# Side-chain changes in an antibody Fv against a thioredoxin family protein

Target, a thioredoxin family protein from unclassified Deltaproteobacteria (possibly one domain of it): MNLRQESVLFFLTRAGCCLCDEALAFVEPMAGVRGLSVELVDVDSDRALKREYGLRIPVVLLNGEVVGEGRIDREEFSRCLTAATFRRL

Starting antibody Fv: VH: EVQLVESGGGLVQPGRSLRLSCTTSGFNSSVYVSSWFRQAPGKGLEWVGFIRTKADGYTAEYAAFVKGRFTISRDDSRSIAYLQMTSLKPEDTAVYYCSRELSGLKSLIYWGQGTLVTVSS VL: DILMTQTPLSLSVTPGQPASISCKSSQSLLNSYGNTQLYWYLQKPGQSPQLLIYEVSKRRSGVPERFSGSGSGTDFTLKIRRVEAEDVGVYYCMQGLQDSYTFGQGTKVEIK

This is the structural model for those sequences.
Amino acid sequence: MNLRQESVLFFLTRAGCCLCDEALAFVEPMAGVRGLSVELVDVDSDRALKREYGLRIPVVLLNGEVVGEGRIDREEFSRCLTAATFRRL
Amino acid sequence: EVQLVESGGGLVQPGRSLRLSCTTSGFNSSVYVSSWFRQAPGKGLEWVGFIRTKADGYTAEYAAFVKGRFTISRDDSRSIAYLQMTSLKPEDTAVYYCSRELSGLKSLIYWGQGTLVTVSS
Amino acid sequence: DILMTQTPLSLSVTPGQPASISCKSSQSLLNSYGNTQLYWYLQKPGQSPQLLIYEVSKRRSGVPERFSGSGSGTDFTLKIRRVEAEDVGVYYCMQGLQDSYTFGQGTKVEIK
Repeated sequence: MNLRQESVLFFLTRAGCCLCDEALAFVEPMAGVRGLSVELVDVDSDRALKREYGLRIPVVLLNGEVVGEGRIDREEFSRCLTAATFRRL
Repeated sequence: EVQLVESGGGLVQPGRSLRLSCTTSGFNSSVYVSSWFRQAPGKGLEWVGFIRTKADGYTAEYAAFVKGRFTISRDDSRSIAYLQMTSLKPEDTAVYYCSRELSGLKSLIYWGQGTLVTVSS
Repeated sequence: DILMTQTPLSLSVTPGQPASISCKSSQSLLNSYGNTQLYWYLQKPGQSPQLLIYEVSKRRSGVPERFSGSGSGTDFTLKIRRVEAEDVGVYYCMQGLQDSYTFGQGTKVEIK
């Protein structure tokens, strides 16, 4: 039996990251209108997260794929989310 | 859609070996820690072990009861994780679940449906 | 090993009434990053476990507001403000400290 599980958008961030806060302001509502769950992740909470993503934040992962990082362009991000949600039947 | 499917369960005699597979689709599983849990009939959940991602060198941790009998591995190119069980005992009878978590979060949001392993003479 | 003790082990609730489940750990679950590694899962009949609450009190997206987690140190509580029929199942607390996981024994919640 195949179980379907909700897609989760991880927003990788850190306390005091102004660039992250600016991106979240549009990432969160854009995810919401597409029915995606958004989970905030503090990259400093784990050594592997910090090592892999700590210099790249903000990083947005959708189902394990990076769909935005660094200086995230609002329009490009919107297109990426739309394309990613269409790939799900 | 995110899917995790365990396979390889069945009836085995004590002392024998069995390999379980967890096949994933609908997400990039290579960036997730791969965990195994089990649940004996009518009993609670029990952690078996996990294998970390490539970024952490594919290192693994196991529950004390494993005592070297089980090995967890993964093949990220095929989106599969494995639980190799050897020296099986009747106490190992359980439904085995695979699960995935983004490294370090301990938030186990992706679970398989489970596969039954019965260890009996 | 960190021991996790749940009480009660079984709970029979009239629909619309509250439920409260206690979880006690044998040691503090605070990690070196300042996060408390206590989680709550629900296993509905015939289903795989599903995460409800992470880091003591944070609801997973999509979990109804009637679920709340609280606690500190070694004492933690899951509350369901108004139990509904869909809430039946076995609730587990779990610790995630020290590269290991330990579950409590589980609390079966039923509607009476």

The site centers on the target's strands, where V8, F10, V41 and L61 form a hydrophobic surface beside the acidic E39. Around it lie the N-terminal segment, the N63–E65 turn, and the D44–D46 loop, which leads into a helix bearing R51. The heavy chain covers most of this site, with CDR-H3 over the hydrophobic center.

No experiment underlies this account: all structures and binding outcomes are computed predictions. Each candidate carries one change and is compared with the reference, the best design up to that point. Residues are numbered sequentially along each chain, without an antibody numbering scheme.

## The polar rim

The first candidate carries light-chain Y33S, in CDR-L1. The tyrosine lies along target D44, S45 and D46 and hydrogen-bonds to the backbone of R47. Modeling suggests that the binder retains its affinity upon this change, and the reference stands. The serine gives up the ring's contacts but hydrogen-bonds to the backbone of target D44, so a small polar group appears sufficient at this edge.

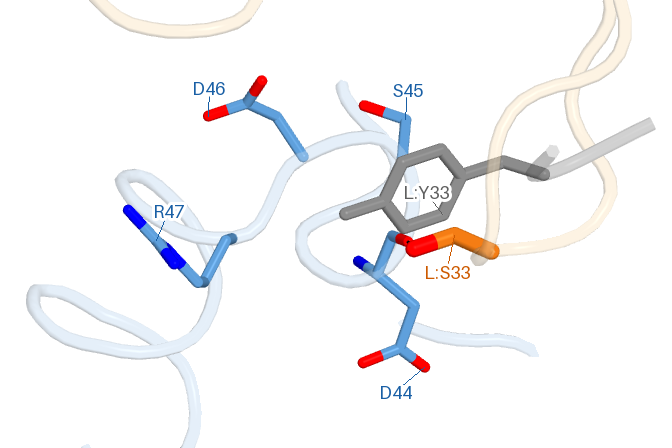
Light-chain Y33S beside target D44–R47, with the old side chain in gray, the new one in orange and target residues in blue. Throughout, dashed lines are the polar contacts of just the one model drawn; some don't hold up in repeat predictions, and the text doesn't count them.

Heavy-chain D56K reverses the charge of a CDR-H2 residue that forms a salt bridge with target R51. The resulting complex is predicted to be less tight than the reference, and the change is dropped. The variant cannot be placed reliably on the target, so its contacts are unknown. A likely cause is the loss of the acidic partner for R51, compounded by bringing a positive charge toward it.

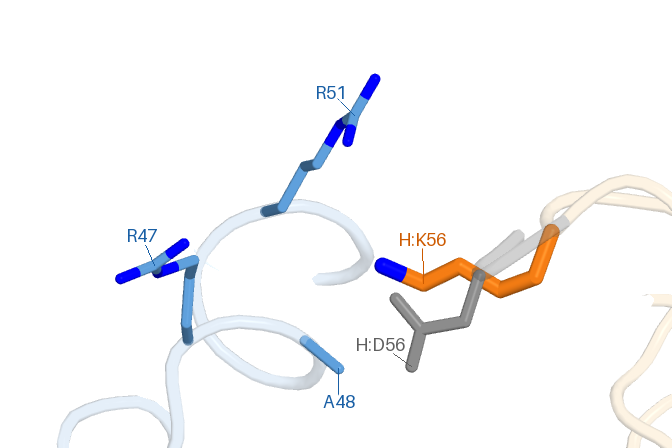
Heavy-chain D56K with target R47, A48 and R51.

Light-chain Y54F removes a framework hydroxyl that hydrogen-bonds to target E39. Were the binder to take on this change, its expected affinity would be about the same, so the tyrosine stays. The phenylalanine only grazes E39, while heavy-chain S103 gains a hydrogen bond to target D46. Either the original bond contributes little, as is common where water competes, or the new one offsets its loss.

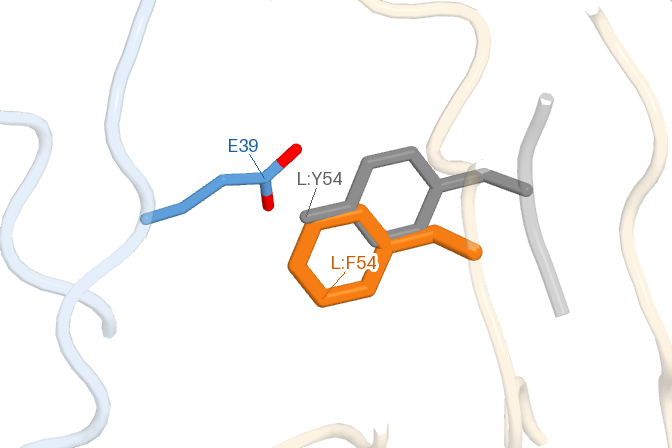
Light-chain Y54F with target E39.

## CDR-H3 over the strands

Heavy-chain L102D puts an acid in place of a leucine that rests against target F10 and L61. The variant behaves in the model as a severely compromised binder and is discarded. No dependable binding mode emerges. Aspartate probably fails both by removing nonpolar surface and by placing a charge where the target offers little to compensate for lost hydration.

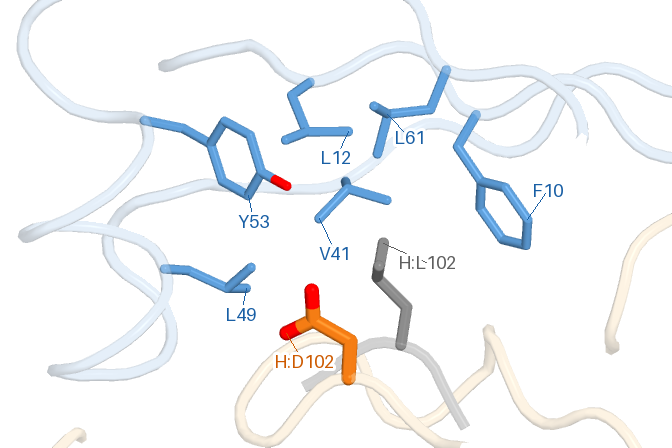
Heavy-chain L102D with target F10, V41, L49, Y53 and L61.

Heavy-chain I109K replaces an isoleucine that contacts target V8 and F10. Following this change, predicted binding is enhanced, and the candidate becomes the reference. The lysine keeps the V8 contact, leaves F10 and forms a salt bridge with target E39. It plausibly suits this boundary because its hydrocarbon stem can cover valine while its charged tip reaches glutamate. Elsewhere, heavy-chain S103 gains a hydrogen bond to target D46, and several contacts lapse, including the backbone bond from light-chain S61 to E39.

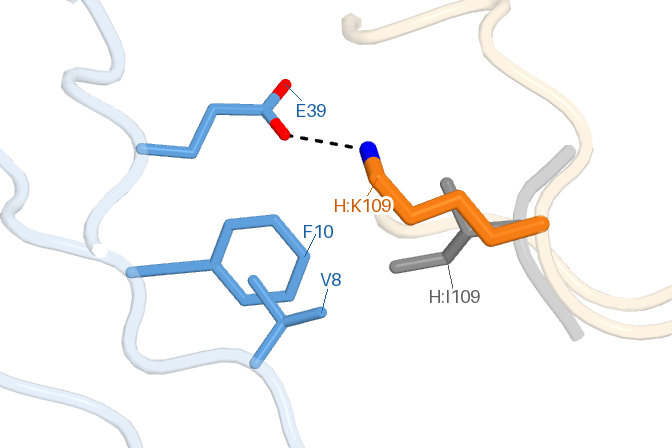
Heavy-chain I109K with target V8, F10 and E39.

## Loops around the hydrophobic center

Heavy-chain F27S, in CDR-H1, shrinks an aromatic residue that lies against target N63. In essence, the change leaves computed binding where it was, and it is not adopted. Serine still contacts N63, which suggests that this contact does not depend on a large ring.

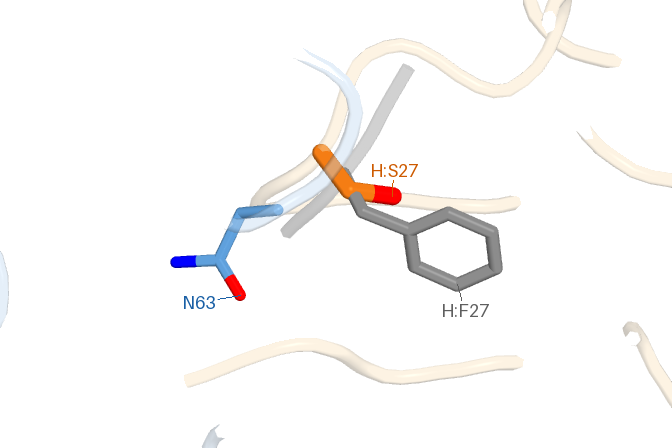
Heavy-chain F27S with target N63.

Heavy-chain G104R adds a long, basic side chain to CDR-H3, where the glycine makes only glancing contact with target D46 and L49. Modeling suggests a loss of affinity, so the glycine is kept. The arginine hydrogen-bonds to D46 through its own backbone but forms no salt bridge. Heavy-chain Y32 gains contacts with target F10 and G64, whereas heavy-chain K109 leaves V8. The added bulk or reduced backbone freedom may shift the loop without delivering a charge pair in return.

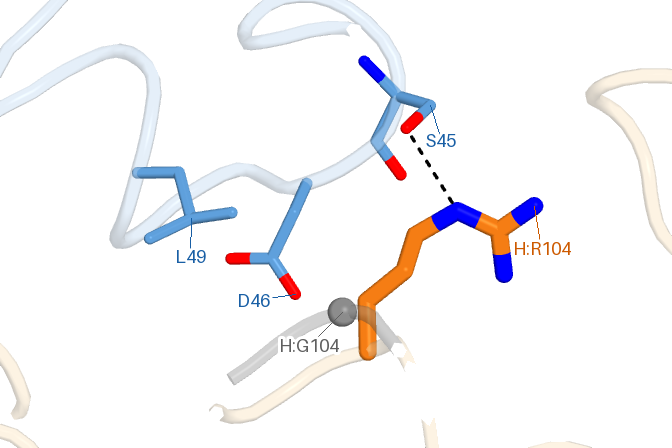
Heavy-chain G104R with target S45, D46 and L49.

Light-chain G96A adds a methyl group in CDR-L3, at a position with no persistent target contact. The complex is predicted to be tighter than the reference, and the change is carried forward alongside heavy-chain I109K. The alanine also stays clear of the target. Light-chain Y33 loses its contact with target D44, and heavy-chain D56 comes near the like-charged target D46, neither of which explains a gain. Alanine may steady the loop or its packing within the Fv, but this is conjecture.

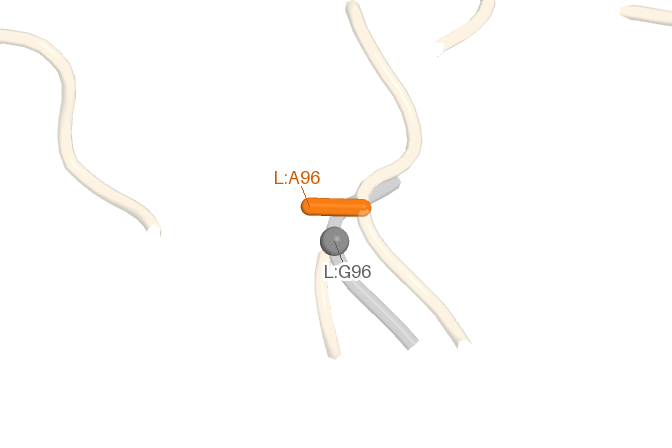
Light-chain G96A, with no target residue near enough to be drawn.

## The helix and the adjoining strands

Heavy-chain D56H replaces the aspartate that, in the current reference, pairs with target R51, touches A48 and sits near D46. Were the binder to adopt it, the predicted result would be a large loss of binding, so the aspartate remains. Histidine keeps the A48 contact but loses the salt bridge, and heavy-chain S103 loses its bond to target D46. Relieving the proximity of like charges evidently does not compensate. Together with the lysine result, this points to a need for negative charge opposite R51.

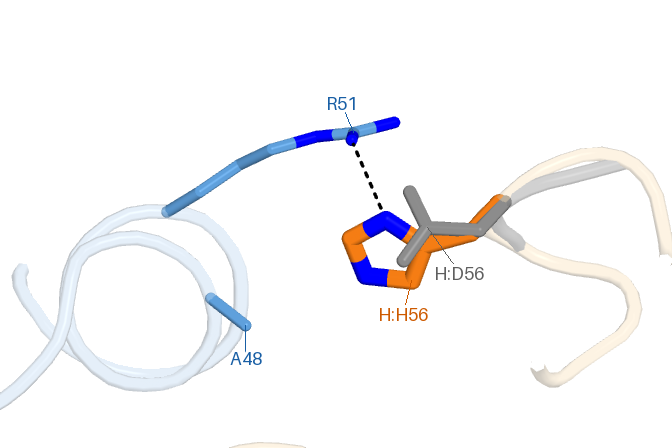
Heavy-chain D56H with target A48 and R51, the old binder superposed on the new pose.

Heavy-chain L102P changes the central leucine, which at this stage contacts target F10 and V41. The variant is modeled as a far weaker binder and is rejected. As with aspartate, its position on the target is uncertain. Proline is nonpolar but short, and it constrains the backbone. Both replacements fit the inference that this position needs a hydrophobic side chain long enough to reach the strands.

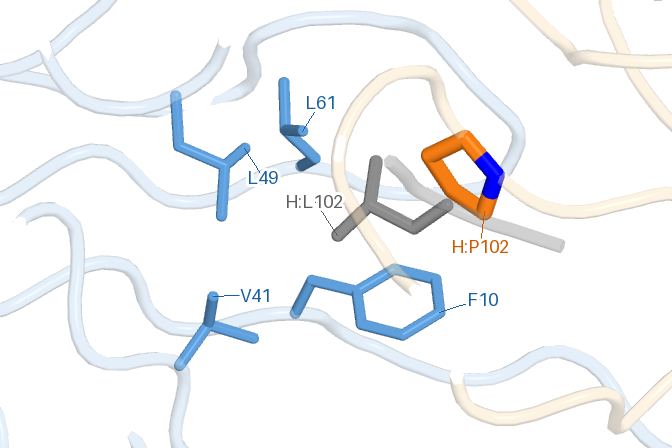
Heavy-chain L102P with target F10, V41, L49 and L61.

Heavy-chain S107T adds a methyl group to a CDR-H3 serine that just brushes target E39. Following the change, computed binding is reduced, and the reference holds. Threonine has no lasting contact with the target. Some peripheral contacts appear, while heavy-chain K109 leaves target V8 and light-chain Q50 loses a hydrogen bond to the backbone of target M1. The branched side chain may disturb the loop near K109.

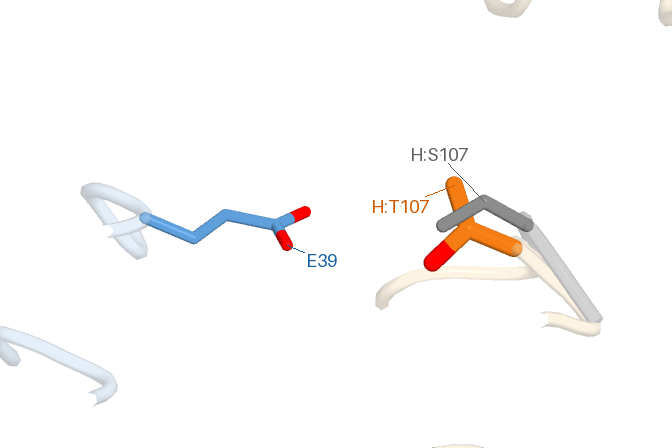
Heavy-chain S107T with target E39.

## The N-terminal segment and CDR-H1

Heavy-chain Y110A truncates a CDR-H3 tyrosine that lies against target Q5 and hydrogen-bonds to the backbone of E6. On balance, the change moves predicted binding neither up nor down, and the tyrosine is retained. Alanine makes only marginal contact with Q5, and heavy-chain N28 trades its hydrogen bond to target E65 for one to the backbone of G64. The tyrosine's contacts seem to be worth little, perhaps because this terminal segment is flexible.

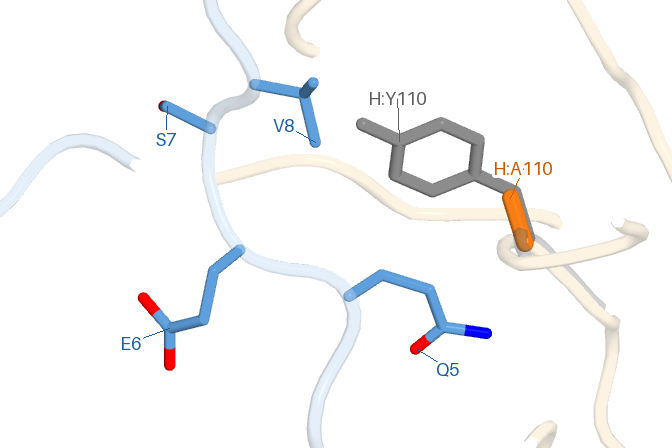
Heavy-chain Y110A with target Q5, E6, S7 and V8.

Heavy-chain V31T exchanges a methyl group for a hydroxyl in CDR-H1, where the valine lightly touches target Y53 and G64. Modeling suggests a gain in affinity, and this candidate becomes the reference. Threonine itself only skims Y53. Elsewhere, heavy-chain L102 regains target L61, and light-chain Y33 regains D46 and its bond to the R47 backbone. Heavy-chain D56 is no longer close to target D46, although heavy-chain A55 loses its contacts with A48 and R51. The benefit may come from this reseating, or from a more polar group at the rim.

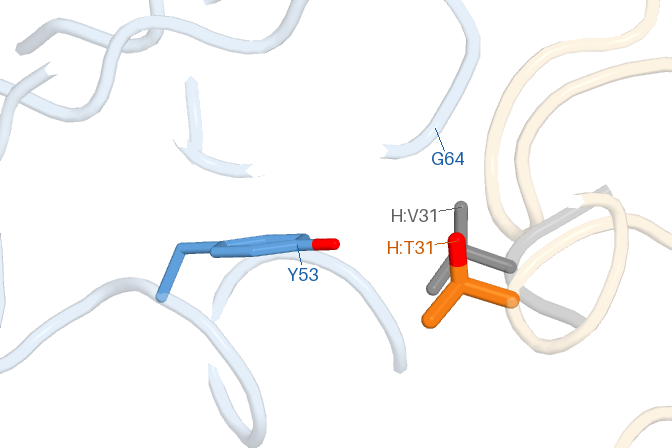
Heavy-chain V31T with target Y53 and G64.

Heavy-chain S34A removes a hydroxyl from a CDR-H1 residue that does not consistently reach the target. The complex is expected to be about as tight as the reference, which is left unchanged. Alanine likewise makes no contact, and the hydroxyl appears dispensable for binding.

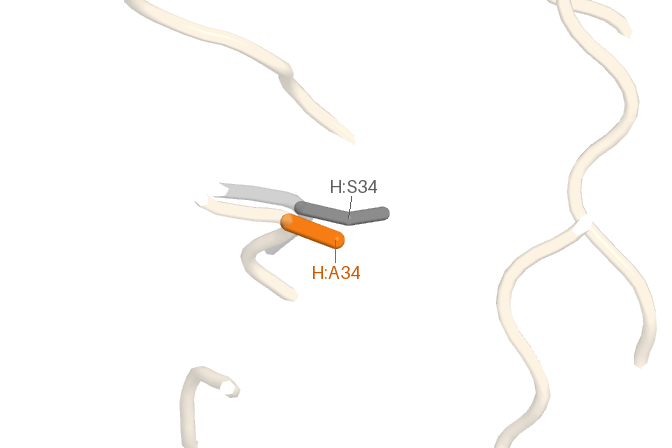
Heavy-chain S34A, with no target residue within drawing range.

## Charged residues bordering the site

Heavy-chain K109Y replaces the lysine that contacts target V8 and pairs with E39. Were the binder to take on this change, predicted binding would weaken, so the lysine stays. Tyrosine touches V8, F10 and E39 and hydrogen-bonds to E39, while neighboring heavy-chain Y110 loses its bond to the target E6 backbone. Both tyrosine and isoleucine reach F10, yet both fare worse than lysine, suggesting that the charge pair matters more here than broader packing.

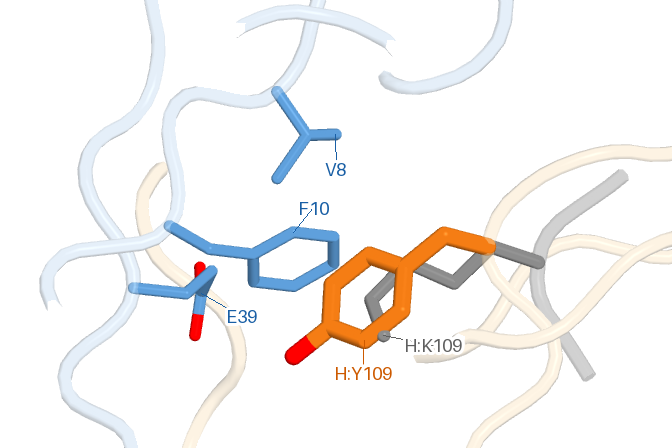
Heavy-chain K109Y with target V8, F10 and E39.

Heavy-chain G26K introduces a positive charge in CDR-H1, where the glycine is at the limit of contact with target N63 and R88. The variant behaves in the model as a weaker binder and is set aside. Lysine lies loosely against target N63, R87 and R88. Among other shifts, light-chain Y33 loses its contacts with target D46 and R47. Repulsion from the arginines is a plausible cause, as is the loss of glycine's backbone flexibility.

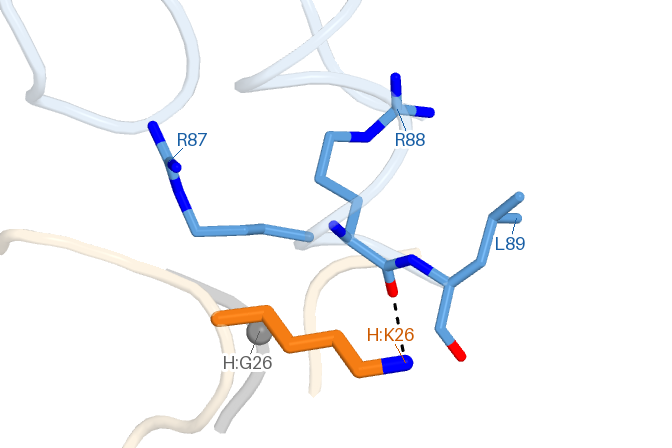
Heavy-chain G26K with target R87, R88 and L89.

## The complete interface

The best design combines heavy-chain V31T and I109K with light-chain G96A. It is predicted to bind far better than the starting Fv, and its interface is modeled with confidence.

Final antibody Fv: VH: EVQLVESGGGLVQPGRSLRLSCTTSGFNSSTYVSSWFRQAPGKGLEWVGFIRTKADGYTAEYAAFVKGRFTISRDDSRSIAYLQMTSLKPEDTAVYYCSRELSGLKSLKYWGQGTLVTVSS VL: DILMTQTPLSLSVTPGQPASISCKSSQSLLNSYGNTQLYWYLQKPGQSPQLLIYEVSKRRSGVPERFSGSGSGTDFTLKIRRVEAEDVGVYYCMQALQDSYTFGQGTKVEIK

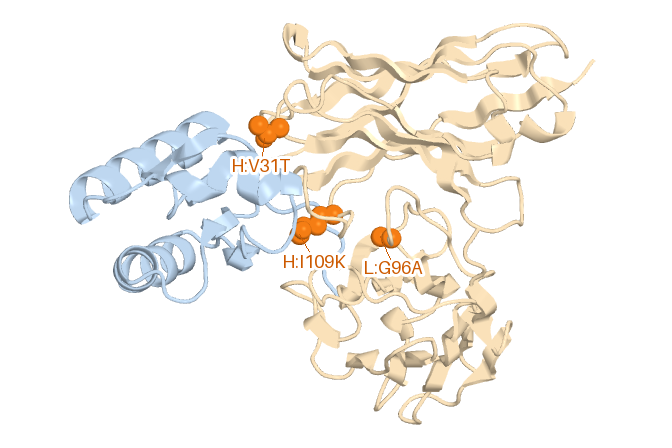
The final complex, with the target in pale blue, the binder in pale orange and the side chains that differ from the start as orange spheres.

The predictions favor a hydrophobic center flanked by complementary charges. Heavy-chain 102 needs a leucine-like side chain against target F10 and L61. Heavy-chain 56 favors an acid opposite target R51, and heavy-chain 109 favors a long, basic residue spanning V8 and E39. Other contacts were not tested by substitution: heavy-chain L105 with target F10 and V41, heavy-chain N28 with the N63–E65 turn, heavy-chain W111 with Q5, and the light-chain framework with M1 and L3.

The predictions also favor threonine at heavy-chain 31 and alanine at light-chain 96, probably for indirect reasons. The aromatic rings at heavy-chain 27 and 110 and light-chain 33, and the hydroxyl at light-chain 54, each appear individually dispensable. The models argue against an acid or proline at heavy-chain 102, removal of either salt bridge, extra bulk at heavy-chain 104 or 107, and a lysine at heavy-chain 26 facing target R87 and R88.